# Fitting a helical minibinder to a Pseudomonas DNA replication and repair protein

How do you cover a greasy patch of protein while also satisfying the charges around it? That is the problem posed by our target, a DNA replication and repair protein from Pseudomonas, or possibly one domain of it. The site mixes leucines, valines and aromatic rings with arginines and aspartates, and our binder has 74 residues with which to meet them.

The target sequence: MNVVSIQPLRDSRQVLAVLAGSAAGGFPSPAADYYEPPISLDELLNIRAAHVFIVRVEGESMRDAGIFDGGVLIVDRSITPCSGQIVLAYVDNQPLVKRLAKAPGDGWLLESANPAYKTITPDEYASVDVFGVVTWDLTKHVF

The starting binder: SSLQEKFLKLFFGSEDKIAEKLSSYKSEDEFLKDLDKVVREFLKEHGTSAKVKNELADGLIVAIVFFPLYKESQ

A model of the two together, with the target as the first chain:
Amino acid sequence: MNVVSIQPLRDSRQVLAVLAGSAAGGFPSPAADYYEPPISLDELLNIRAAHVFIVRVEGESMRDAGIFDGGVLIVDRSITPCSGQIVLAYVDNQPLVKRLAKAPGDGWLLESANPAYKTITPDEYASVDVFGVVTWDLTKHVF
Amino acid sequence: SSLQEKFLKLFFGSEDKIAEKLSSYKSEDEFLKDLDKVVREFLKEHGTSAKVKNELADGLIVAIVFFPLYKESQ
Repeated sequence: MNVVSIQPLRDSRQVLAVLAGSAAGGFPSPAADYYEPPISLDELLNIRAAHVFIVRVEGESMRDAGIFDGGVLIVDRSITPCSGQIVLAYVDNQPLVKRLAKAPGDGWLLESANPAYKTITPDEYASVDVFGVVTWDLTKHVF
Repeated sequence: SSLQEKFLKLFFGSEDKIAEKLSSYKSEDEFLKDLDKVVREFLKEHGTSAKVKNELADGLIVAIVFFPLYKESQ
């Protein structure tokens, strides 16, 4: 499944909107509620912002995983990839969304979630690098 | 995670109510104000441990990414 765009969460319009809003409406810091420091929306987002990417995709190679053409994914680079997870990977510098699977031996395969598309075997390519793990597919919540 | 799912259910409600919830906001500022209120309520109920903050951050990211996508699709 081809990638249309990869946008860091920290550089997104969404984070900038939160920063503007949090200056006006952050958590209260009164002794009556808590004796703990306030936690703002931007502080919560900063826990993940360096590792999270908003990714737009196209094509049909992941349809059986519920990822459709024009889909929007959340990708997290802080997660160690495991077999069965859906990942964003670079295959000869091309970003692709695939399922990670174990190969015989110590290697990995990149599988499509569509029988019409071939499995990618890393030995056939100059480079294969996992960028991050897909944690959410937002397409099913919009459409 | 169950805390992420609880937060998203608290904010959006059931799946058949998501469109109604998102349509009710007149502006992104109104959305963010309501989101901030629900985050405060969630933290008051569940505490502020590292686990709660991490799982809440994951749910928060879903909500803030989803709102503009929904508005673009309308």

All structures and binding effects here are computed, so experiments might tell a different story.

At the outset, binder helix 4 lays L60, I61, I64 and V65 against mostly hydrophobic target residues, while its D58 and E72 form salt bridges with target R48 and R56. Helix 3 covers target L41, and helix 1 meets target W136. A script picks the mutations, and each variant is made from, and compared with, the best design so far, which we call the baseline.

## 1. E28Y

We begin on helix 3, where binder E28 forms a salt bridge with target R13. With tyrosine in its place, the modelled interaction gets stronger. Y28 rests against target Q14 and A17 and hydrogen-bonds to the Q14 backbone, a combination that is probably worth more than an ion pair competing with water. E28Y joins the baseline.

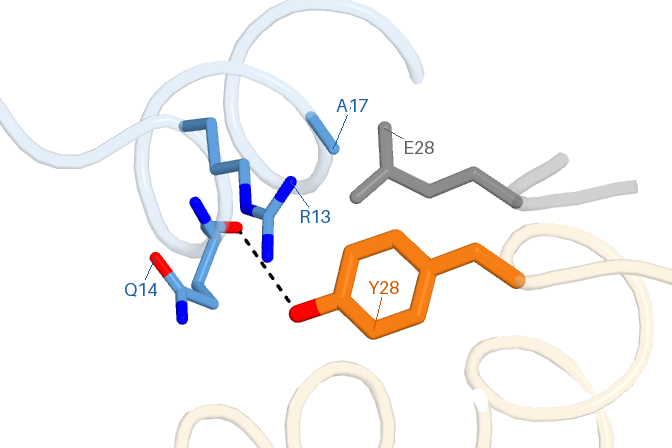
E28Y beside target R13, Q14 and A17, with the old side chain in gray, the new one in orange and the target residues in blue. In every panel, a dashed line is a polar contact in that particular model; only those that persist from model to model count as bonds in the text.

## 2. L56S, F66R and P68I

These mutations all fall on helix 4, where L56 lies against target L44, F66 grazes target L138 and P68 contacts target Q14. Together they give a predicted gain, and we keep all three.

The binder settles into a shifted position. S56 only brushes target L44, R66 meets target L138 and F143, and I68 spreads across target Q14, V15 and V18. Replacing proline may both steady the helix and cover more hydrophobic surface, but we cannot credit any one mutation.

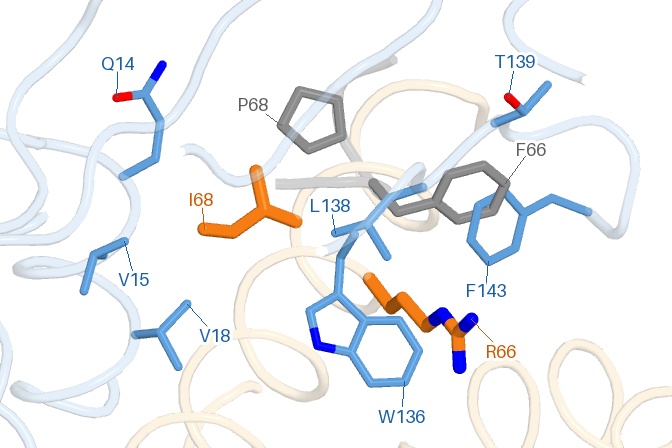
F66R and P68I, with target Q14, V15, V18, L138 and F143.

## 3. D29T, D36M and I64W

On helix 3, D29 has no lasting partner and D36 touches target L41; on helix 4, I64 sits among target V15, V18 and L45. The triple variant is a much poorer predicted binder.

T29 stays free, M36 keeps target L41, and W64 adds L41 to the old contacts. Elsewhere, binder L32 loses target V18 and binder V39 loses target L41. The indole may crowd its neighbours, though either of the other mutations could be responsible.

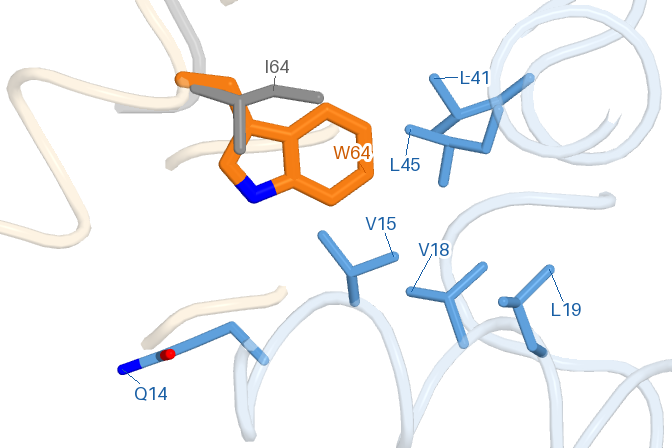
I64W among target V15, V18, L41 and L45.

## 4. A57V

Binder A57, on helix 4, tucks its methyl group against target L44 and R48. Valine here is expected to reduce affinity. It reaches target L45 as well, but the binder moves, and its N54 and D58 no longer lean on target R48. A branched side chain seems to need more room than this spot offers.

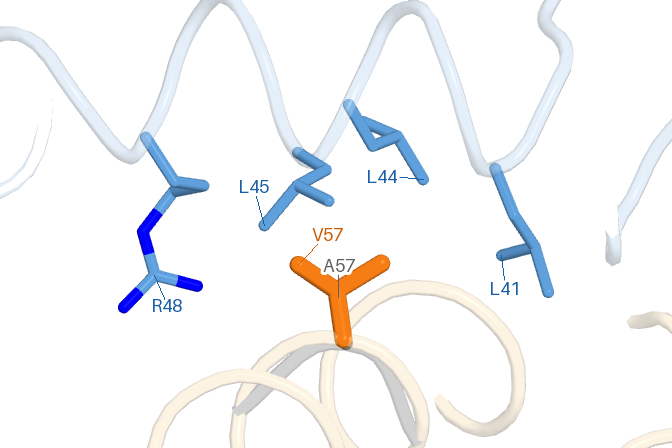
A57V near target L44, L45 and R48, with the old binder superimposed on the new pose.

## 5. D36V

Now binder D36, the neighbour of target L41, changes alone, to valine. The result is a large predicted loss. V36 retains target L41 and adds Y34, while binder N54 loses its contact with target R48. The extra hydrophobic contact does not pay, perhaps because a short, polar side chain suits this position better.

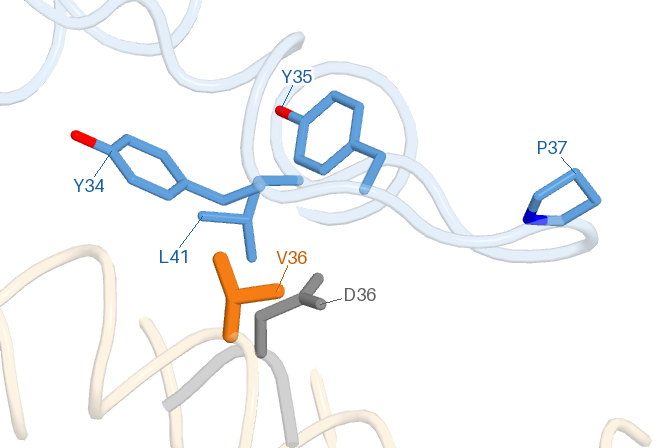
D36V with target Y34, Y35, P37 and L41.

## 6. R40K

R40 extends from helix 3 to target Y35 and P37. Exchanging it for lysine is predicted to be harmless, with no advantage, so the baseline stands. K40 finds target P38 instead, which suggests that either long, positive side chain can settle along this loop.

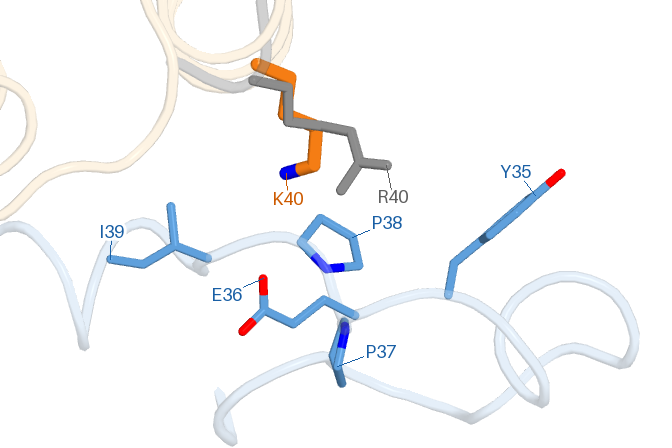
R40K alongside target Y35, P37 and P38.

## 7. Q4A

Over on helix 1, Q4 both lies against target W136 and hydrogen-bonds to it. Trimming it to alanine is expected to enhance affinity, and we carry Q4A forward. A4 still touches the tryptophan, although the hydrogen bond is gone. Alanine favors helices and has no amide to strip of water, which may outweigh that bond.

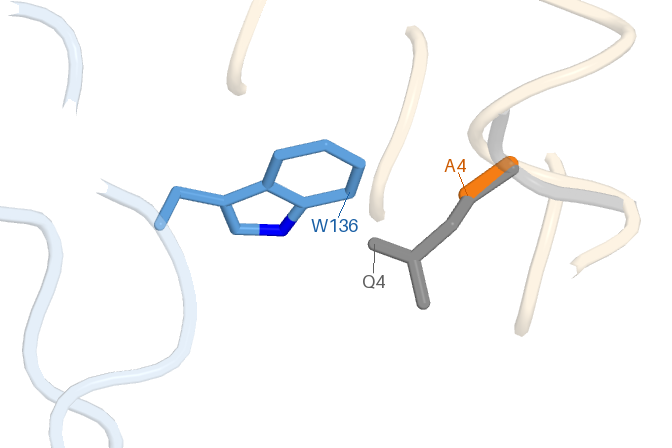
Q4A next to target W136, with the old binder overlaid on the new pose.

## 8. A57M

We return to binder A57, beside target L44 and R48, this time with flexible methionine. The modelled interaction gets much weaker. M57 extends to target I39, but binder D36 and V39 lose target L41, and V39 also loses target L44. Taken with valine, this points to a size limit: extra bulk apparently disturbs the surrounding fit.

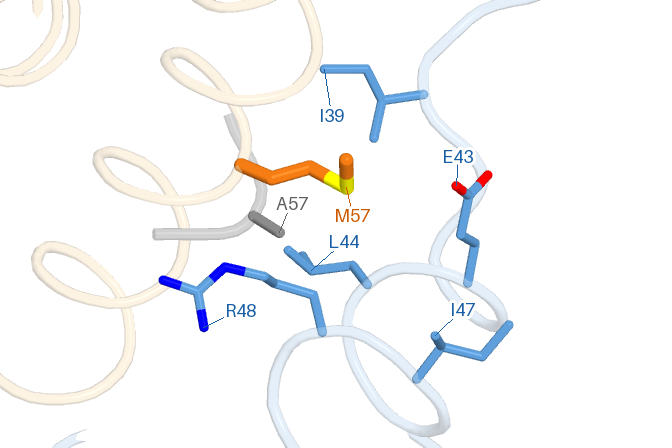
A57M amid target I39, L44, I47 and R48.

## 9. E41D

Binder E41, on helix 3, makes no persistent contact with the target, and aspartate shortens it by one methylene. This is predicted to be very harmful. D41 has no steady partner either, yet the binder shifts. The contacts do not explain the loss; aspartate's weaker preference for helices is one possibility.

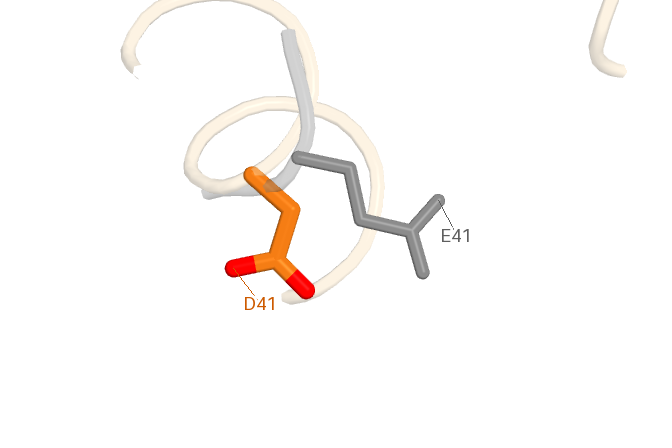
E41D, with the old binder overlaid on the new pose and no target residue near enough to draw.

## 10. I64E

In the current baseline, binder I64 leans on target L45. Substituting glutamate brings a large predicted loss, and the binder can no longer be placed reliably. We have no new contacts to read, but burying a carboxylate against leucine would plausibly be costly.

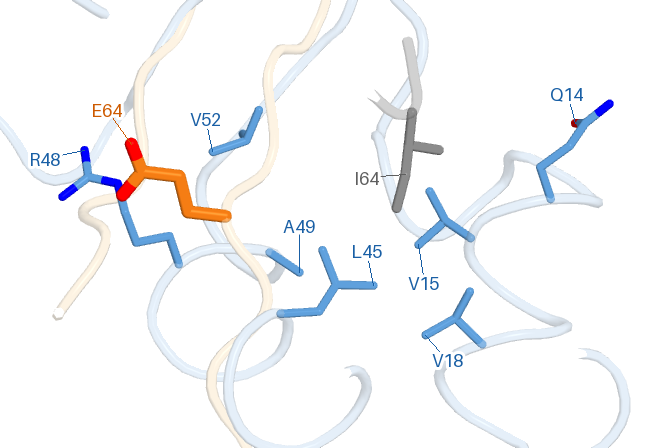
I64E, laid onto the baseline pose, near target V15, V18 and L45.

## 11. E15D, V39L and D58S

E15 on helix 2 touches target H141, and V39 on helix 3 touches target L41 and L44. D58 on helix 4 pairs with target R48, close to the like charge of target D76. Changing all three is expected to reduce affinity sharply.

In the shifted complex, D15 loses its partner, L39 keeps only target L41, and S58 offers target R48 a hydrogen bond in place of the salt bridge. Binder Y28 also lets go of target Q14. Any of these losses could contribute.

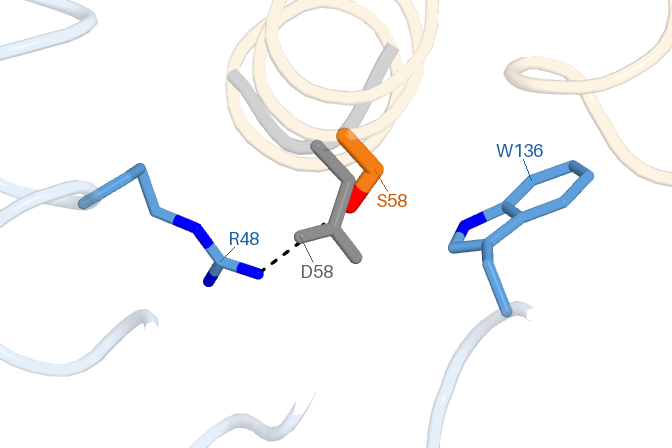
D58S with target R48 and W136.

## 12. D16E, D36E and N54H

D16 on helix 2 has no regular partner, binder D36 contacts target L41, and N54 on helix 4 hydrogen-bonds to target R48. This combination is a poorer predicted binder.

E16 skims target H141, E36 adds target F27, and H54 keeps the hydrogen bond while also resting on target R48. Such added contacts do not account for the decline, and we cannot tell which mutation causes it.

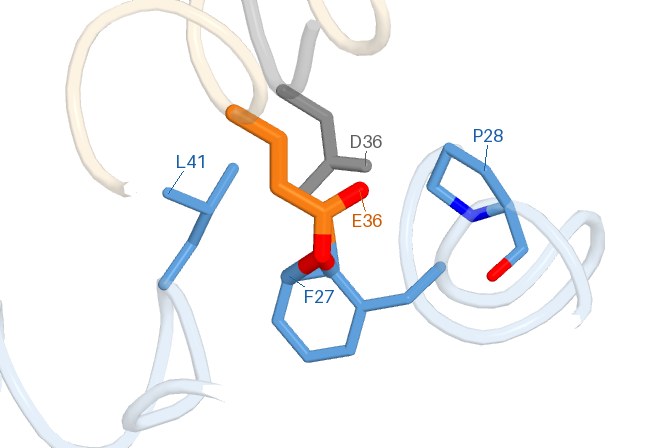
D36E beside target F27, P28 and L41.

## 13. E15S

Binder E15, which touches target H141, now becomes serine. Predicted affinity stays about the same, and we retain glutamate. S15 has no stable contact with the target, so the encounter with that histidine probably contributes little.

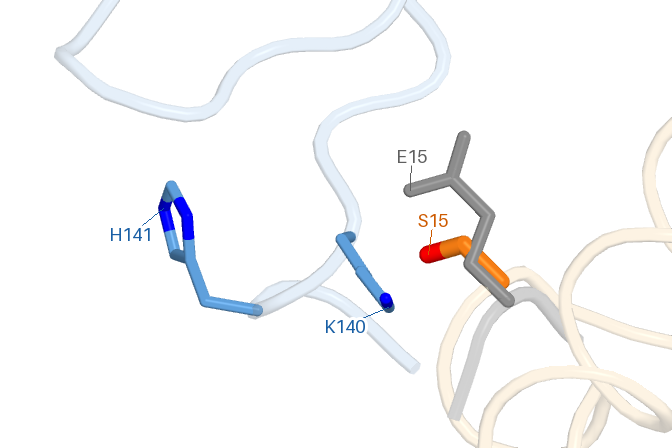
E15S near target K140 and H141.

## 14. S73M

Near the end of helix 4, S73 sits against target F143. Methionine might seem a natural partner for that ring, but it is predicted to be severely harmful, leaving the binder's placement uncertain. The longer side chain may not fit, although there are no dependable contacts to confirm this.

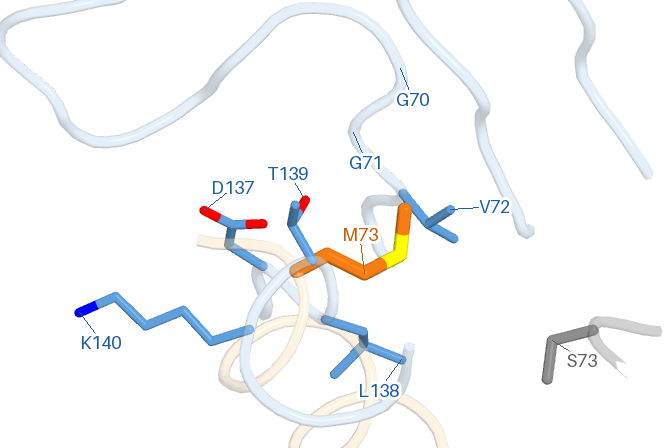
S73M, superimposed on the baseline pose, with target V72, D137, L138 and K140.

## 15. E41Q

Back at binder E41, which lacks a steady partner, glutamine removes the charge and preserves the length. The modelled interaction is essentially unchanged, as is our baseline. Q41 just brushes target Y34. Set beside E41D, this suggests that length or helix preference matters more here than charge.

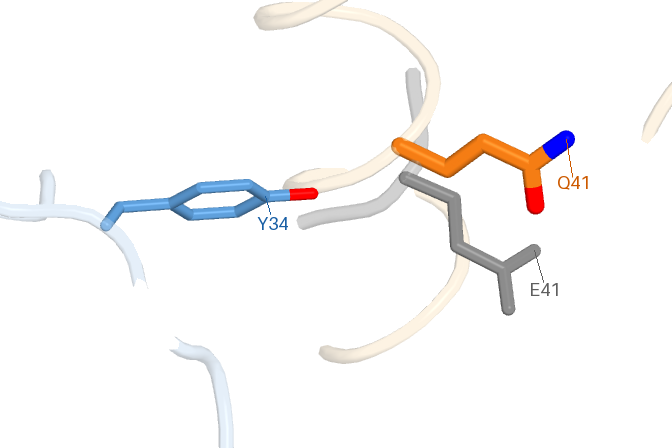
E41Q with target Y34.

## 16. N54V

Binder N54 hydrogen-bonds to target R48. With valine there, we get a far poorer predicted binder and no trustworthy arrangement of the complex. Valine's side chain cannot make that bond, and its branching may be awkward in the helix; either could underlie the loss.

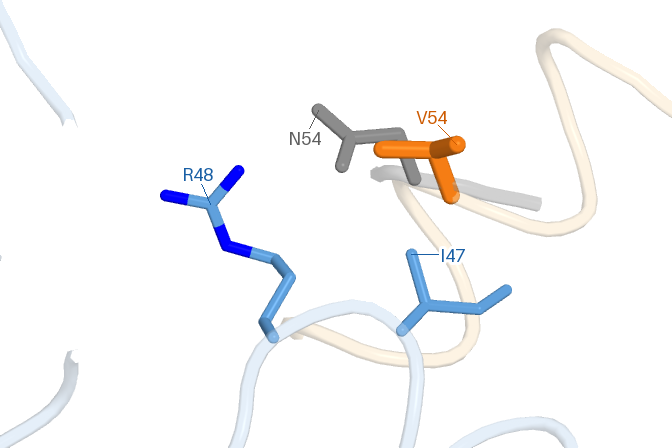
N54V, placed on the baseline pose, beside target I47 and R48.

## 17. D16S

On helix 2, D16 makes no sustained contact with the target. Serine is predicted to be harmless but brings no gain, so aspartate stays. S16 is equally unengaged, as we might expect of a position outside the working interface.

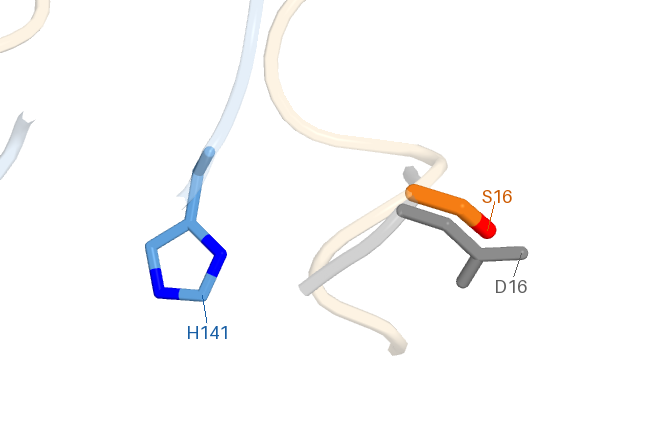
D16S near target H141.

## 18. R40F, L43Y and L60S

On helix 3, R40 now contacts target P30 and L43 grazes target I39. On helix 4, L60 nestles among target L41, L44 and L45. With these mutations the modelled interaction gets far weaker, and no reliable binding geometry emerges. Putting serine into a leucine cluster is a likely cause, but we cannot separate it from the two new aromatic rings.

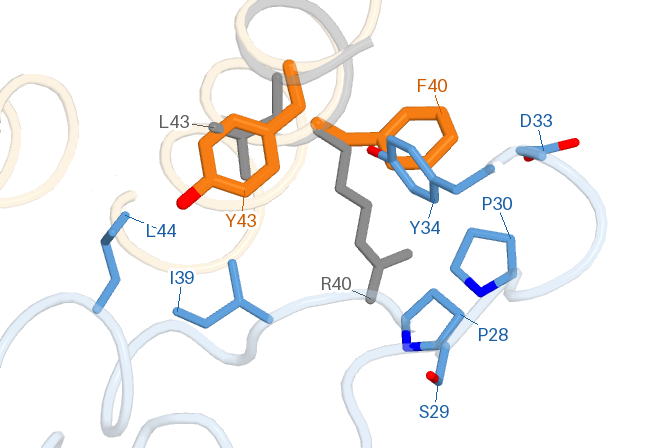
R40F and L43Y, laid onto the baseline pose, with target P30, Y34, I39 and L44.

## 19. E5R

E5 on helix 1 lies against target W136, and arginine reverses its charge. There is no appreciable predicted gain or loss, and the baseline holds. R5 touches the same ring, suggesting that the contact relies on the side chain's hydrocarbon stem more than its charged tip.

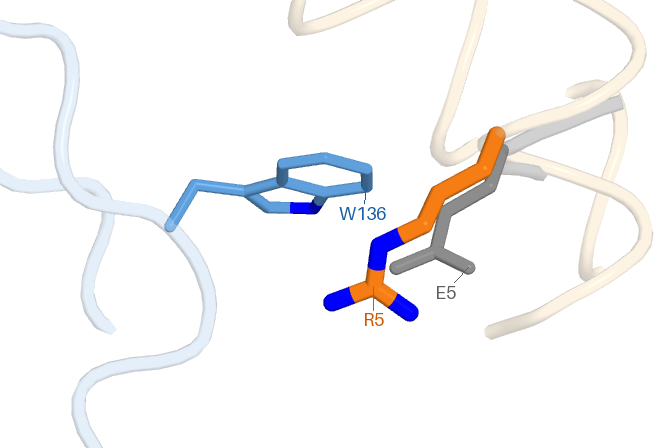
E5R against target W136.

## What this target wants from a binder

The best design carries Q4A, E28Y, L56S, F66R and P68I. It is a far better predicted binder than the starting design, and its interface is modelled with confidence.

Its sequence: SSLAEKFLKLFFGSEDKIAEKLSSYKSYDEFLKDLDKVVREFLKEHGTSAKVKNESADGLIVAIVRFILYKESQ

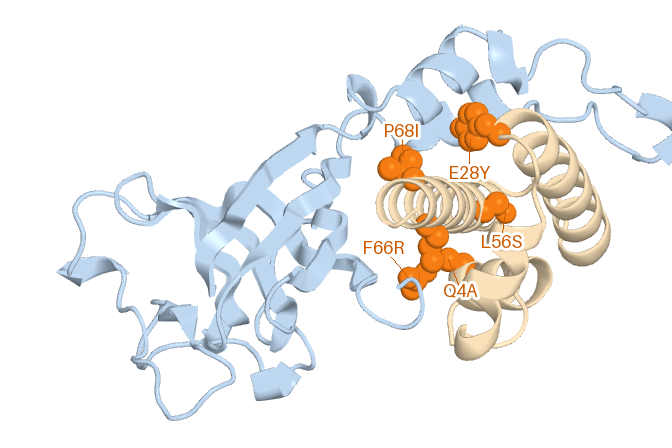
The whole final complex, with the target in pale blue, the binder in pale orange and side chains that differ from the start as orange spheres.

The predictions favor a hydrophobic face on helix 4. Binder L60, I61 and I64 gather around target L45, while binder V65 and L69 reach the target's strands and L138. On helix 3, L32 and V39 help cover target L41. Of these binder positions, only 64 is mutated alone, so the case for the others rests mainly on the modelled structure.

Around that face, the favored design has specific polar partners: binder N54 and D58 for target R48, and binder E72 for target R56. Tyrosine at binder position 28 supplies both a ring and a hydrogen bond for target Q14, and alanine at position 4 is preferred to glutamine beside target W136. Binder S56, R66 and I68 are favored as a set, with R66 hydrogen-bonding to the backbone of target L138 and K140 in the final model.

Binder positions 5, 15 and 16 tolerate the single mutations tried, and position 40 accepts lysine. The predictions argue against enlarging binder A57, putting glutamate at 64 or methionine at 73, and using valine at 36 or 54. They also favor glutamate or glutamine over aspartate at binder position 41, though it hardly meets the target. Above all, they favor side chains sized to their place, since reaching more target residues often comes with weaker predicted binding.